# Binding a greasy groove ringed by charge

How does a small protein hold a surface that is oily in the middle and charged around the edge? This site combines helices rich in leucine, isoleucine and phenylalanine with a loop carrying proline and valine. Lysines, arginines and glutamates sit close by. A binder has to fill the oily part snugly and still give the charges suitable partners.

The target is an Arm DNA-binding domain-containing protein from Flavobacteriales, possibly one domain of a longer chain: MLESSFGLTFFLKVPRKKSNLRYIYLRITVDGIPKETSTKRKWDITRWDQKAERAIGTKEDSKIINFFLTAIETKVNQYRNDLLYAEHSITSQKIIDFIMGRLVPKVKVLEEFLNHNNELRALVDVGEYAIGTHECKFR

The binder is a 70-residue helical minibinder, which starts as: HDDDDDDDAAVDAAMAVAIALQNGEKLTQRQRNNVEKSRPIARFLSLYEKAKGNPRLQQRLIQMLIDFLF

Co-folded model of the target and the binder:
Amino acid sequence: MLESSFGLTFFLKVPRKKSNLRYIYLRITVDGIPKETSTKRKWDITRWDQKAERAIGTKEDSKIINFFLTAIETKVNQYRNDLLYAEHSITSQKIIDFIMGRLVPKVKVLEEFLNHNNELRALVDVGEYAIGTHECKFR
Amino acid sequence: HDDDDDDDAAVDAAMAVAIALQNGEKLTQRQRNNVEKSRPIARFLSLYEKAKGNPRLQQRLIQMLIDFLF
């Protein structure tokens, strides 16, 4: 039985036109089978540390992109653990498909969540009400 | 691109707020200006400030913001 292997790499993809500003890509390799996807974010290669697989520096933009990349890595590891726990097969395609669905911008979802939680906002205004009561969440 | 570029700017503003609040840091003037450009983030901060005095609710709000960013 062959041992399972797993690799996760962030890198800046070489653009067709010469440019320091490059798309950040995620590569997932499982059992020697690589799959890649764009994170849809660009970064300056002169401010990138490929050994660390992270942006260089402590400026706000570096902090934001590194927070974003770390969040992706965490989600991948969580999903991978979920598959292991459920005794499902782990493939690079499954992990890439999972991440592709989560790279959709979530700000519109946040607005809908906050609009839906106007009732929770009213509860905050009246007093300290515990979020997470046993009330049915299906509406 | 459709609305992706506008969404990225709003997502970046939200990430900056999340990082600052997790670290107990004050928002910079630039961060405040970016927040005013994004209605959902401004609404989130309003809720966060109204929850002053309820640290458990404030921490839950920060976690909700982070969970919705990605």
């Amino acid at each position: 039985m062959l041992e399972s292997s797993f690799g996760l790499t962030f890198f800046l993809k070489v653009p067709r036109k010469k440019s320091n500003l490059r798309y950040i890509y995620l590569r997932i390799t499982v059992d020697g089978i690589p799959k890649e996807t764009s994170t849809k974010r660009k970064w300056d290669i002169t401010r990138w540390d490929q050994k660390a697989e992270r942006a260089i520096g402590t400026k706000e933009d570096s902090k934001i992109i590194n927070f974003f990349l770390t969040a992706i890595e965490t989600k991948v590891n969580q999903y991978r653990n979920d598959l292991l726990y459920a005794e499902h097969s782990i493939t690079s395609q499954k992990i890439i498909d999972f991440i592709m669905g989560r790279l959709v911008p979530k700000v519109k979802v946040l607005e809908e969540f906050l609009n839906h939680n106007n009732e929770l906002r009213a509860l905050v205004d009246v007093g300290e009400y515990a979020i997470g009561t046993h009330e049915c969440k299906f509406r | 691109h459709d609305d992706d570029d506008d969404d990225d700017a709003a997502v970046d503003a939200a990430m900056a707020v999340a990082i600052a609040l997790q670290n107990g840091e004050k928002l910079t003037q630039r961060q405040r200006n970016n927040v005013e450009k994004s209605r959902p983030i401004a609404r989130f901060l309003s809720l966060y400030e109204k929850a002053k005095g309820n640290p458990r609710l404030q921490q839950r709000l920060i976690q909700m913001l982070i969970d919705f960013l990605f």

Structures and outcomes here are computed, not measured: every effect reported rests on how a structure prediction model rates the interface. Whether any of these designs really binds is unknown.

In the starting model, the binder's helix 1 lies along the target's I64, F67 and F68 and reaches the loop at P105 and V107. Helices 3 and 4 cover L110, F113 and L114. Each candidate below changes the running best, which is at first this starting design.

## I19V with F70W

I19, on the binder's helix 1, rests against the target's K63, I64 and F67. F70, in the binder's final loop, covers F68, A71 and K75, and its backbone hydrogen-bonds to K75. How would you summarise the binding consequence of the I19V and F70W variant for the target?

Reduced binding, by a large predicted margin; the running best stays. The model settles on no reliable placement, so there are no new contacts to read. The shorter valine or the bulkier tryptophan could be at fault, and this pair cannot say which.

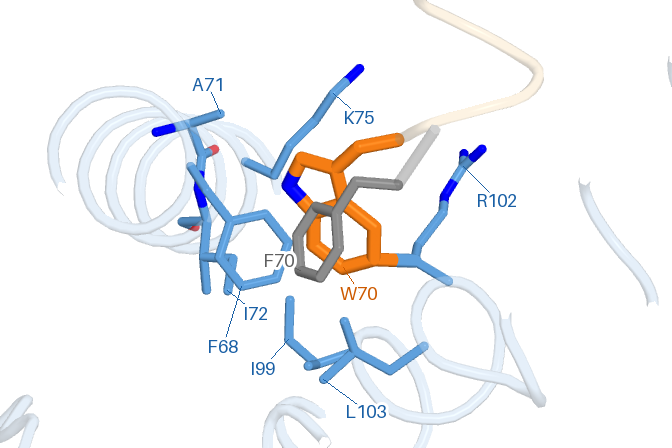
F70W in close-up, with the old side chain gray, the new one orange and target residues including F68, A71 and K75 in blue. In every panel, a dashed line is a polar contact in that particular model; the description keeps to bonds found in a majority of the models.

## V11S with I41L

V11, on helix 1, lies against the target's P105 and V107. I41, on helix 3, only grazes L110. Briefly: V11S with I41L, and binding?

The pair improves it, the model predicts, and both mutations carry forward. S11 now hydrogen-bonds to the target's R41 while keeping P105; L41 has no lasting contact. Elsewhere, the binder's R30 gains a salt bridge to E60. A small polar side chain probably suits a spot shared by an arginine and a proline, though I41L may contribute.

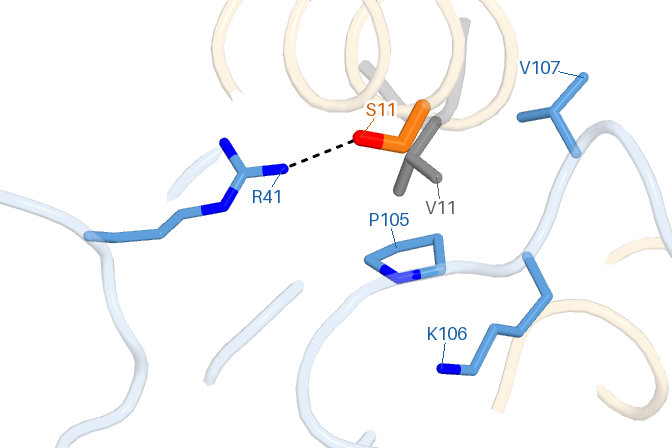
V11S in close-up, near the target's R41, P105, K106 and V107.

## R39L with F44I

Both residues sit on helix 3. R39 forms a salt bridge with the target's E111, and F44 lightly meets L114. What would you expect if R39L and F44I were applied to the binder and then tested against the target?

Expect much weaker binding, likely; the running best is unchanged. The modelled placement is too uncertain to interpret. Leucine cannot pair with E111's charge, which is one plausible cost, but the loss of F44's ring is another.

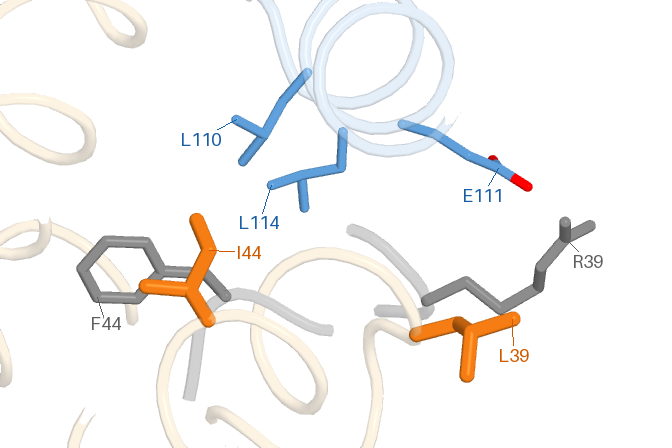
F44I and R39L in close-up, near the target's L110, E111 and L114.

## I19A with V35I

I19 is again the residue against K63, I64 and F67. V35, on helix 2, has no steady contact with the target. Does I19A with V35I leave the target bound more firmly than the running best does?

No, far less firmly, by prediction, and neither mutation is kept. Again no dependable pose emerges. Alanine gives up most of isoleucine's greasy bulk, a likely contributor, although V35I could be disturbing the binder itself.

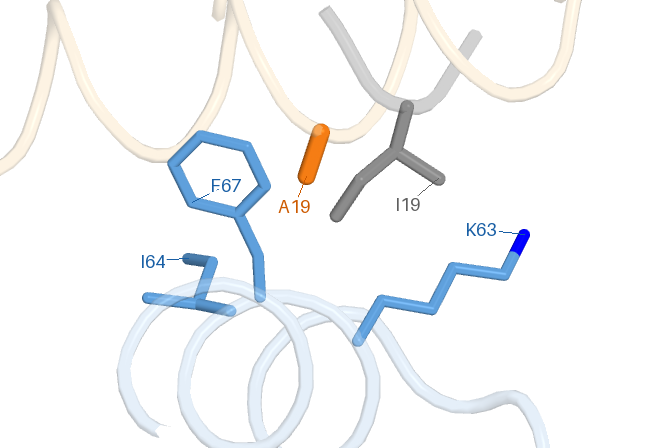
I19A in close-up, near the target's K63, I64 and F67.

## L57E with F70W

L57, on helix 4, lies against the target's L123. F70 now covers F67, F68, A71 and K75, with a backbone hydrogen bond to R102. Do L57E and F70W make this a better binder?

No, a worse one, the model predicts, so the running best stands. E57 finds no steady partner. W70 still spans F68, A71 and K75 and adds R102 and L103, but S11 loses its hydrogen bond to R41. A charged side chain is probably a poor substitute for leucine beside L123.

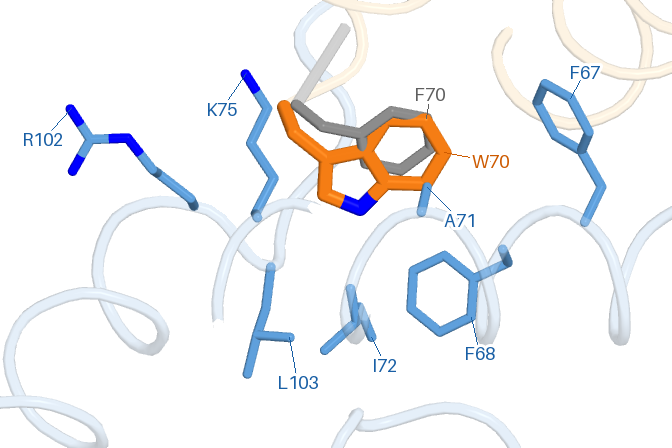
F70W in close-up, near the target's F67, F68, A71, K75, R102 and L103.

## S11W with L57V

S11 hydrogen-bonds to the target's R41 and touches P105; L57 rests on L123. Is S11W with L57V an upgrade?

No, a predicted downgrade, and it is dropped. W11 lies over R41 and F68, V57 just reaches V124, and the whole binder shifts. The salt bridge from R30 to E60 disappears, as does P40's contact with V107. Tryptophan is far larger than serine and may simply be too big here.

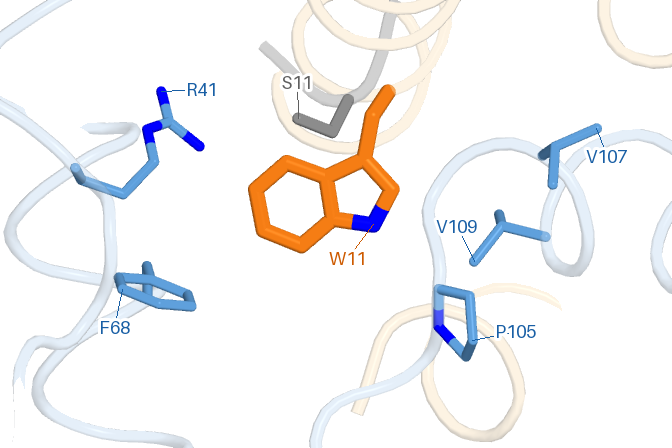
S11W in close-up, near the target's R41, F68, P105, V107 and V109.

## A16F with M64V

A16, on helix 1, meets the target's I64. M64, on helix 4, lies against F113 and L120. What is the binding consequence of the A16F and M64V variant for the target?

Reduced binding, in the model's estimate; the running best remains. F16 reaches E60 as well as I64, but V64 loses steady contact. The pose moves, costing S11's hydrogen bond to R41 and P40's contact with E111. Valine is shorter than methionine, which may explain the gap at 64, while the added bulk at 16 may drive the shift.

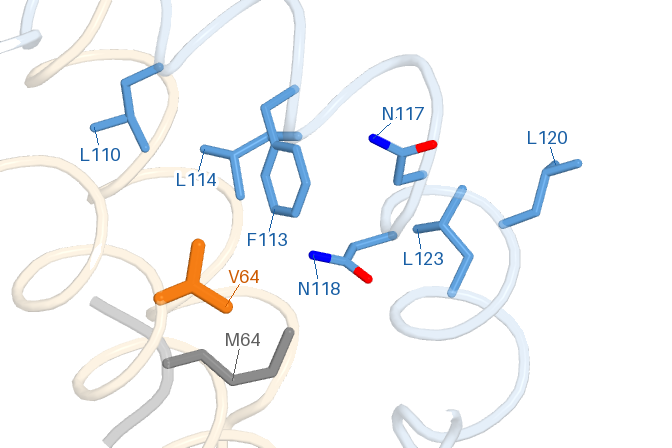
M64V in close-up, near target residues including F113, L114, L120 and L123.

## D12L with F68M

D12, on helix 1, forms a salt bridge with the target's R41 and touches I64. F68, on helix 4, sits among V109, L110 and F113. Briefly: D12L with F68M, and binding?

The pair impairs it badly, by prediction, and the running best holds. No trustworthy pose is left to inspect. One mutation removes a charge and the other an aromatic ring; either loss could matter, and the pair does not separate them.

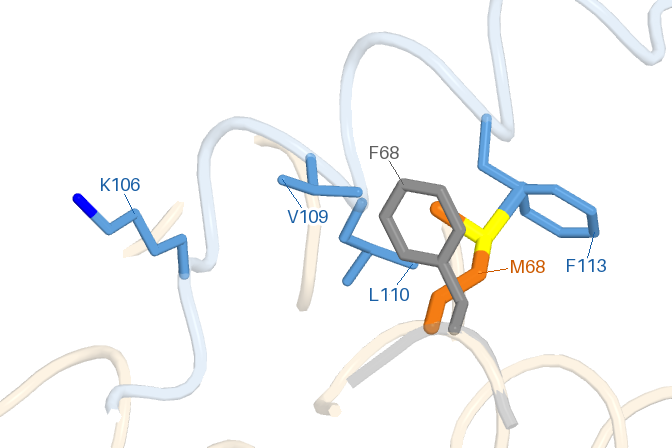
F68M in close-up, near the target's K106, V109, L110 and F113.

## P40K with L41I

P40, on helix 3, lies against the target's V107, L110 and E111. Its neighbour L41 has no steady contact. What would you expect if P40K and L41I were applied to the binder and then tested against the target?

Expect much weaker binding, probably, and no change to the running best. The model cannot place this candidate reliably. A charged lysine beside V107 and L110 is a plausible burden, though L41I is not cleared.

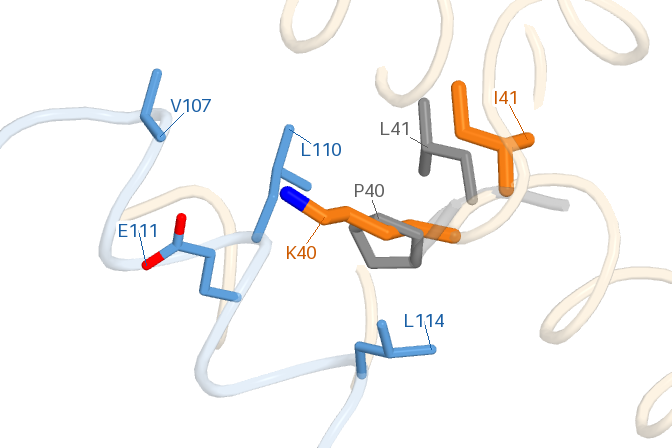
P40K and L41I in close-up, near the target's V107, L110, E111 and L114.

## D8I with A18I

Both residues are on helix 1, and both have only marginal contact: D8 with the target's R41, A18 with F67. I'm curious whether D8I and A18I leave the target bound more firmly than the running best does.

Yes, far more firmly, the model predicts, and both mutations carry forward. I8 now rests on K40, R41 and V104, and I18 lies squarely against F67. D4 gains a salt bridge to K40, and D7 gains one to K106 plus contact with V104. P40 loses V107. The larger greasy side chains probably cover more of the surface, but the pair shares the credit.

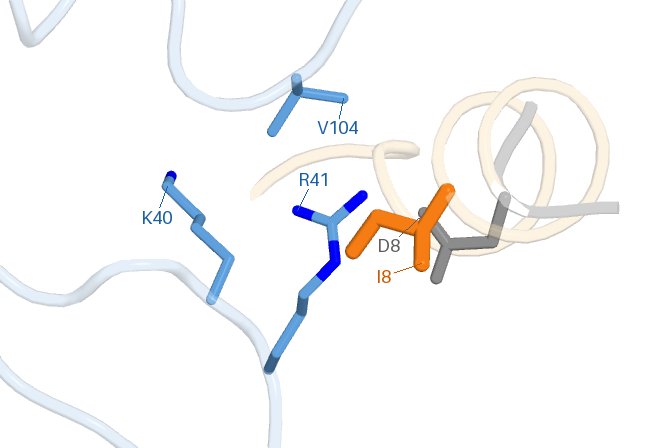
D8I in close-up, near the target's K40, R41 and V104.

## D7I with R30D

D7, on helix 1, touches the target's V104 and forms a salt bridge with K106. R30, on helix 2, forms one with E60. Does D7I with R30D make this binder a better binder?

No, a worse one, by prediction; the running best stays. I7 turns to P105, and D30 has no steady contact. L57 gains V124, but D4 loses K40, I8 loses V104 and P40 loses K108. Each mutation discards a pairing of opposite charges, a likely part of the cost.

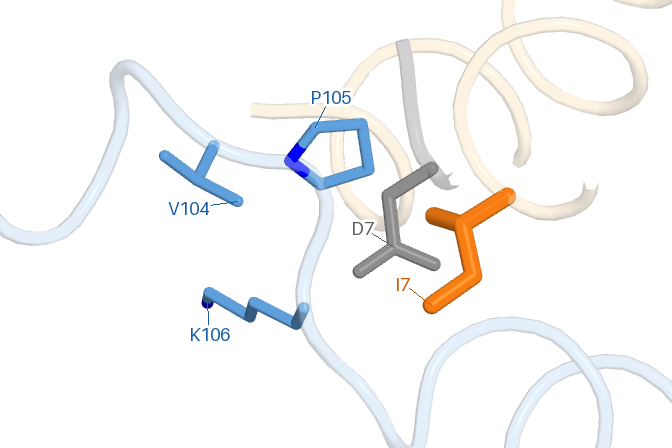
D7I in close-up, near the target's V104, P105 and K106.

## Q31F with F44L

Q31, on helix 2, hydrogen-bonds to the target's E60. F44 now lies against L114. Is Q31F with F44L an upgrade?

No, a steep downgrade in the prediction, and neither mutation is kept. F31 still covers E60 but without the hydrogen bond, and L44 just brushes L110 and L114. R30 loses its salt bridge to E60, while P40 loses K108 and R43 its packing against E111. Phenylalanine's side chain cannot hydrogen-bond as glutamine's can, which may hurt beside a glutamate.

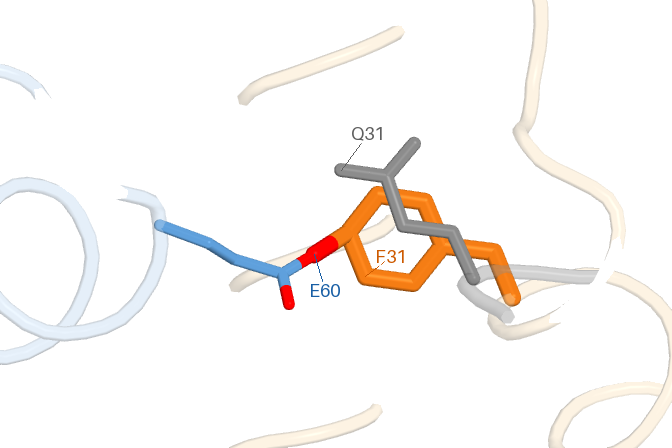
Q31F in close-up, near the target's E60.

## I8A with P40A

I8 rests on the target's K40, R41 and V104; P40 touches K108, L110 and E111. What does the I8A and P40A variant do to binding of the target?

It reduces binding, the model predicts, so the running best is retained. A8 reaches nothing steadily, while A40 keeps L110 and E111. L47 gains V124, but D4 loses K40, and D7 loses both V104 and K106. Alanine is probably too small to cover the surface at position 8.

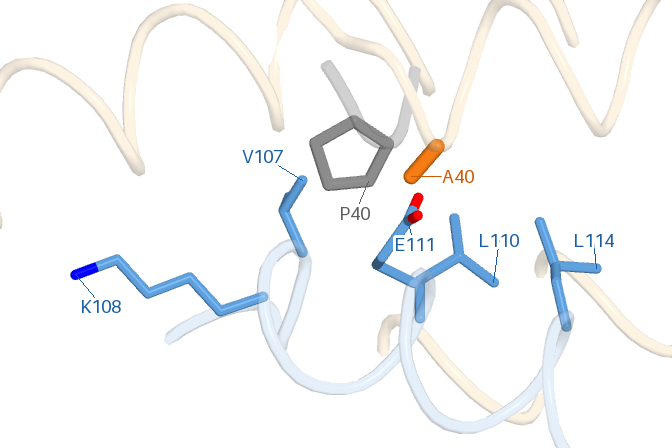
P40A in close-up, near the target's V107, K108, L110, E111 and L114.

## I8V with L57M

I8 makes the same three contacts, and L57 lies against the target's L123. Briefly: I8V with L57M, and binding?

The pair impairs it, by prediction, and goes no further. V8 keeps only R41, and M57 has no steady contact. F70 gains P105, but salt bridges from R43 to E111 and from R60 to E119 are lost. Valine is a little smaller than isoleucine, which may account for the reduced reach at position 8.

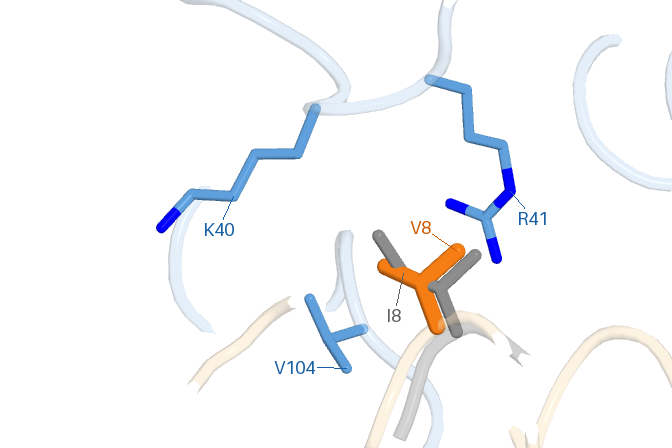
I8V in close-up, near the target's K40, R41 and V104.

## S11P with L65A

S11 now touches only the target's P105. L65, on helix 4, rests on L110. What would you expect if S11P and L65A were applied to the binder and then tested against the target?

Expect roughly unchanged binding; the running best is kept. P11 still meets P105, and A65 makes only light contact with L110. The pose shifts: M15 gains P105, P40 gains V107 and R43 gains L114, while D4 loses K40 and D7 loses V104 and K106. These gains and losses may offset each other.

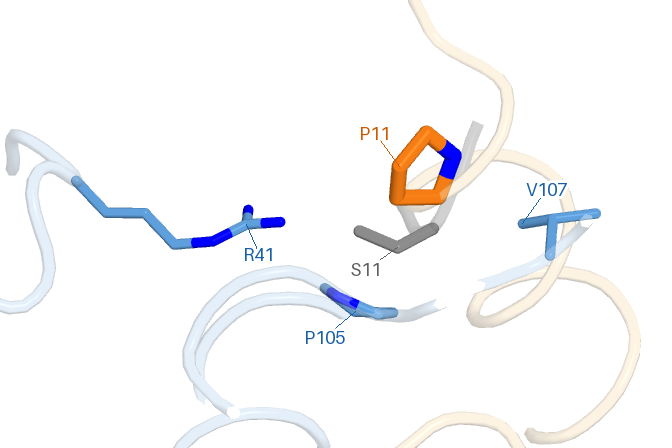
S11P in close-up, near the target's R41, P105 and V107.

## F68E with L69I

F68 sits among the target's K106, V109, L110 and F113. Its neighbour L69 touches P105. Do F68E and L69I leave the target bound more firmly than the running best does?

No, less firmly, in the model's view, and the running best survives. E68 only skims K106 and V109, whereas I69 holds P105 and adds V107. F70 trades I72 for P105, and R43 loses its packing against E111. A charged side chain is probably unsuited to a pocket lined by V109, L110 and F113.

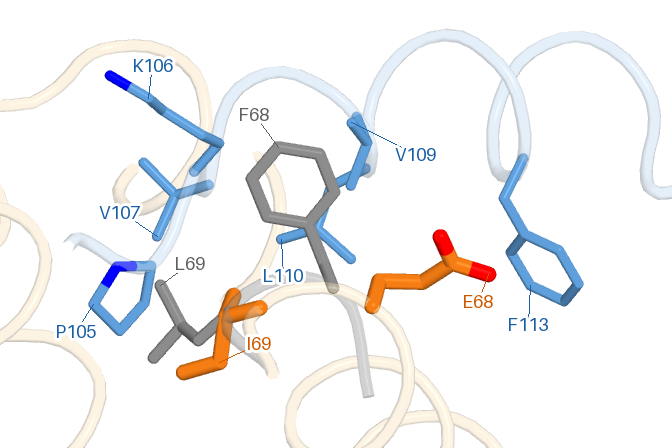
F68E and L69I in close-up, near target residues including P105, V109, L110 and F113.

## F44S with L69Y

F44 lies against the target's L114, and L69 against P105. Does F44S with L69Y make this binder a better binder?

No, a much worse one, by prediction; the running best stays. S44 hydrogen-bonds to N117, and Y69 hardly meets P105. The pose shifts: P40 swaps E111 for F113, A10 loses V107, R39 loses its salt bridge to E111, and R43 ends up near the similarly charged R121. Serine cannot replace the greasy bulk that F44 sets against L114, a probable share of the loss.

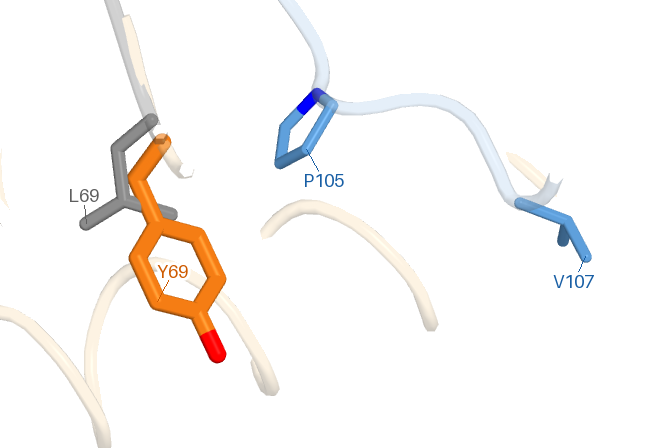
L69Y in close-up, near the target's P105 and V107.

## M15I with P40A

M15, on helix 1, lies against the target's I64, F67 and F68. P40 touches K108, L110 and E111. Is M15I with P40A an upgrade?

Yes, a predicted upgrade, and both mutations carry forward. I15 keeps all three of its neighbours, and A40 keeps L110 and E111. Yet D12 loses its salt bridge to R41, and F70 loses I72. The contacts do not explain the gain.

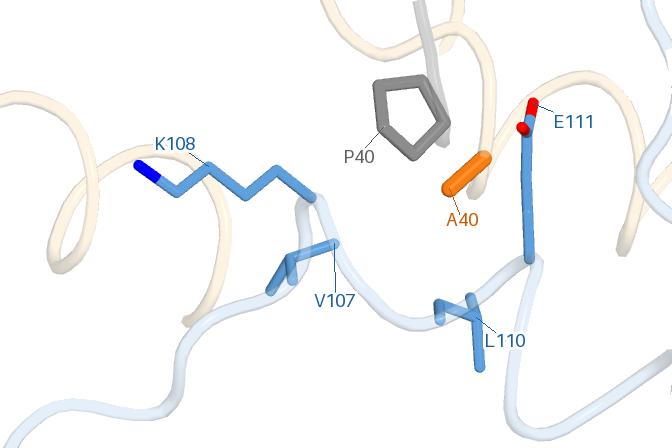
P40A in close-up, near the target's V107, K108, L110 and E111.

## The best design

This last candidate is the best overall, with predicted binding far stronger than the start's and a confidently modelled interface. It carries D8I, V11S, M15I, A18I, P40A and I41L: HDDDDDDIAASDAAIAVIIALQNGEKLTQRQRNNVEKSRALARFLSLYEKAKGNPRLQQRLIQMLIDFLF

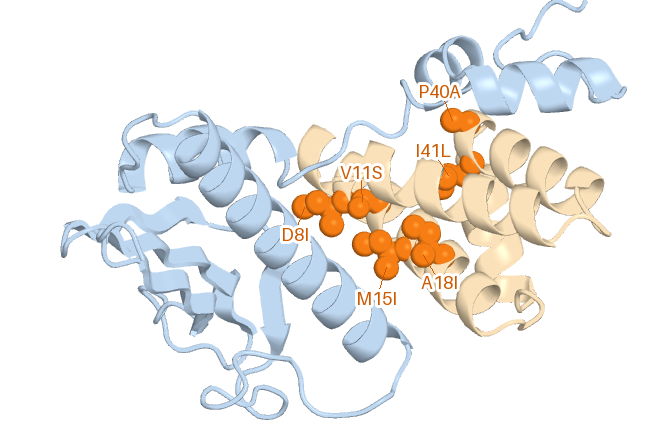
The whole final complex, with the target pale blue, the binder pale orange and side chains that differ from the start shown as orange spheres.

## What this target wants from a binder

The predictions favor a greasy helix 1. Isoleucines at 15, 18 and 19 cover the target's I64 and F67, and I8 rests on K40, R41 and V104. Smaller replacements at 8 and 19 always accompany losses, though always with a second mutation. Position 11 favors something small: serine and proline both fit beside P105, while the tryptophan candidate fares worse.

On the other side, F68 fills the space among V109, L110 and F113, and neither methionine nor glutamate appears in a successful candidate there. F44, F70 and L57 also look worth keeping, since every candidate that changes them declines, but none was changed alone. Position 40 tolerates alanine in the best design; the lysine candidate does badly.

Around the rim, the predictions favor opposite charges: D4 to K40, D7 to K106, R30 to E60, R43 to E111 and R60 to E119. Not every such pairing is essential, since the best design loses the one from D12 to R41. What to avoid is charge against the oily core, undersized side chains where isoleucine fits, and bulk at position 11.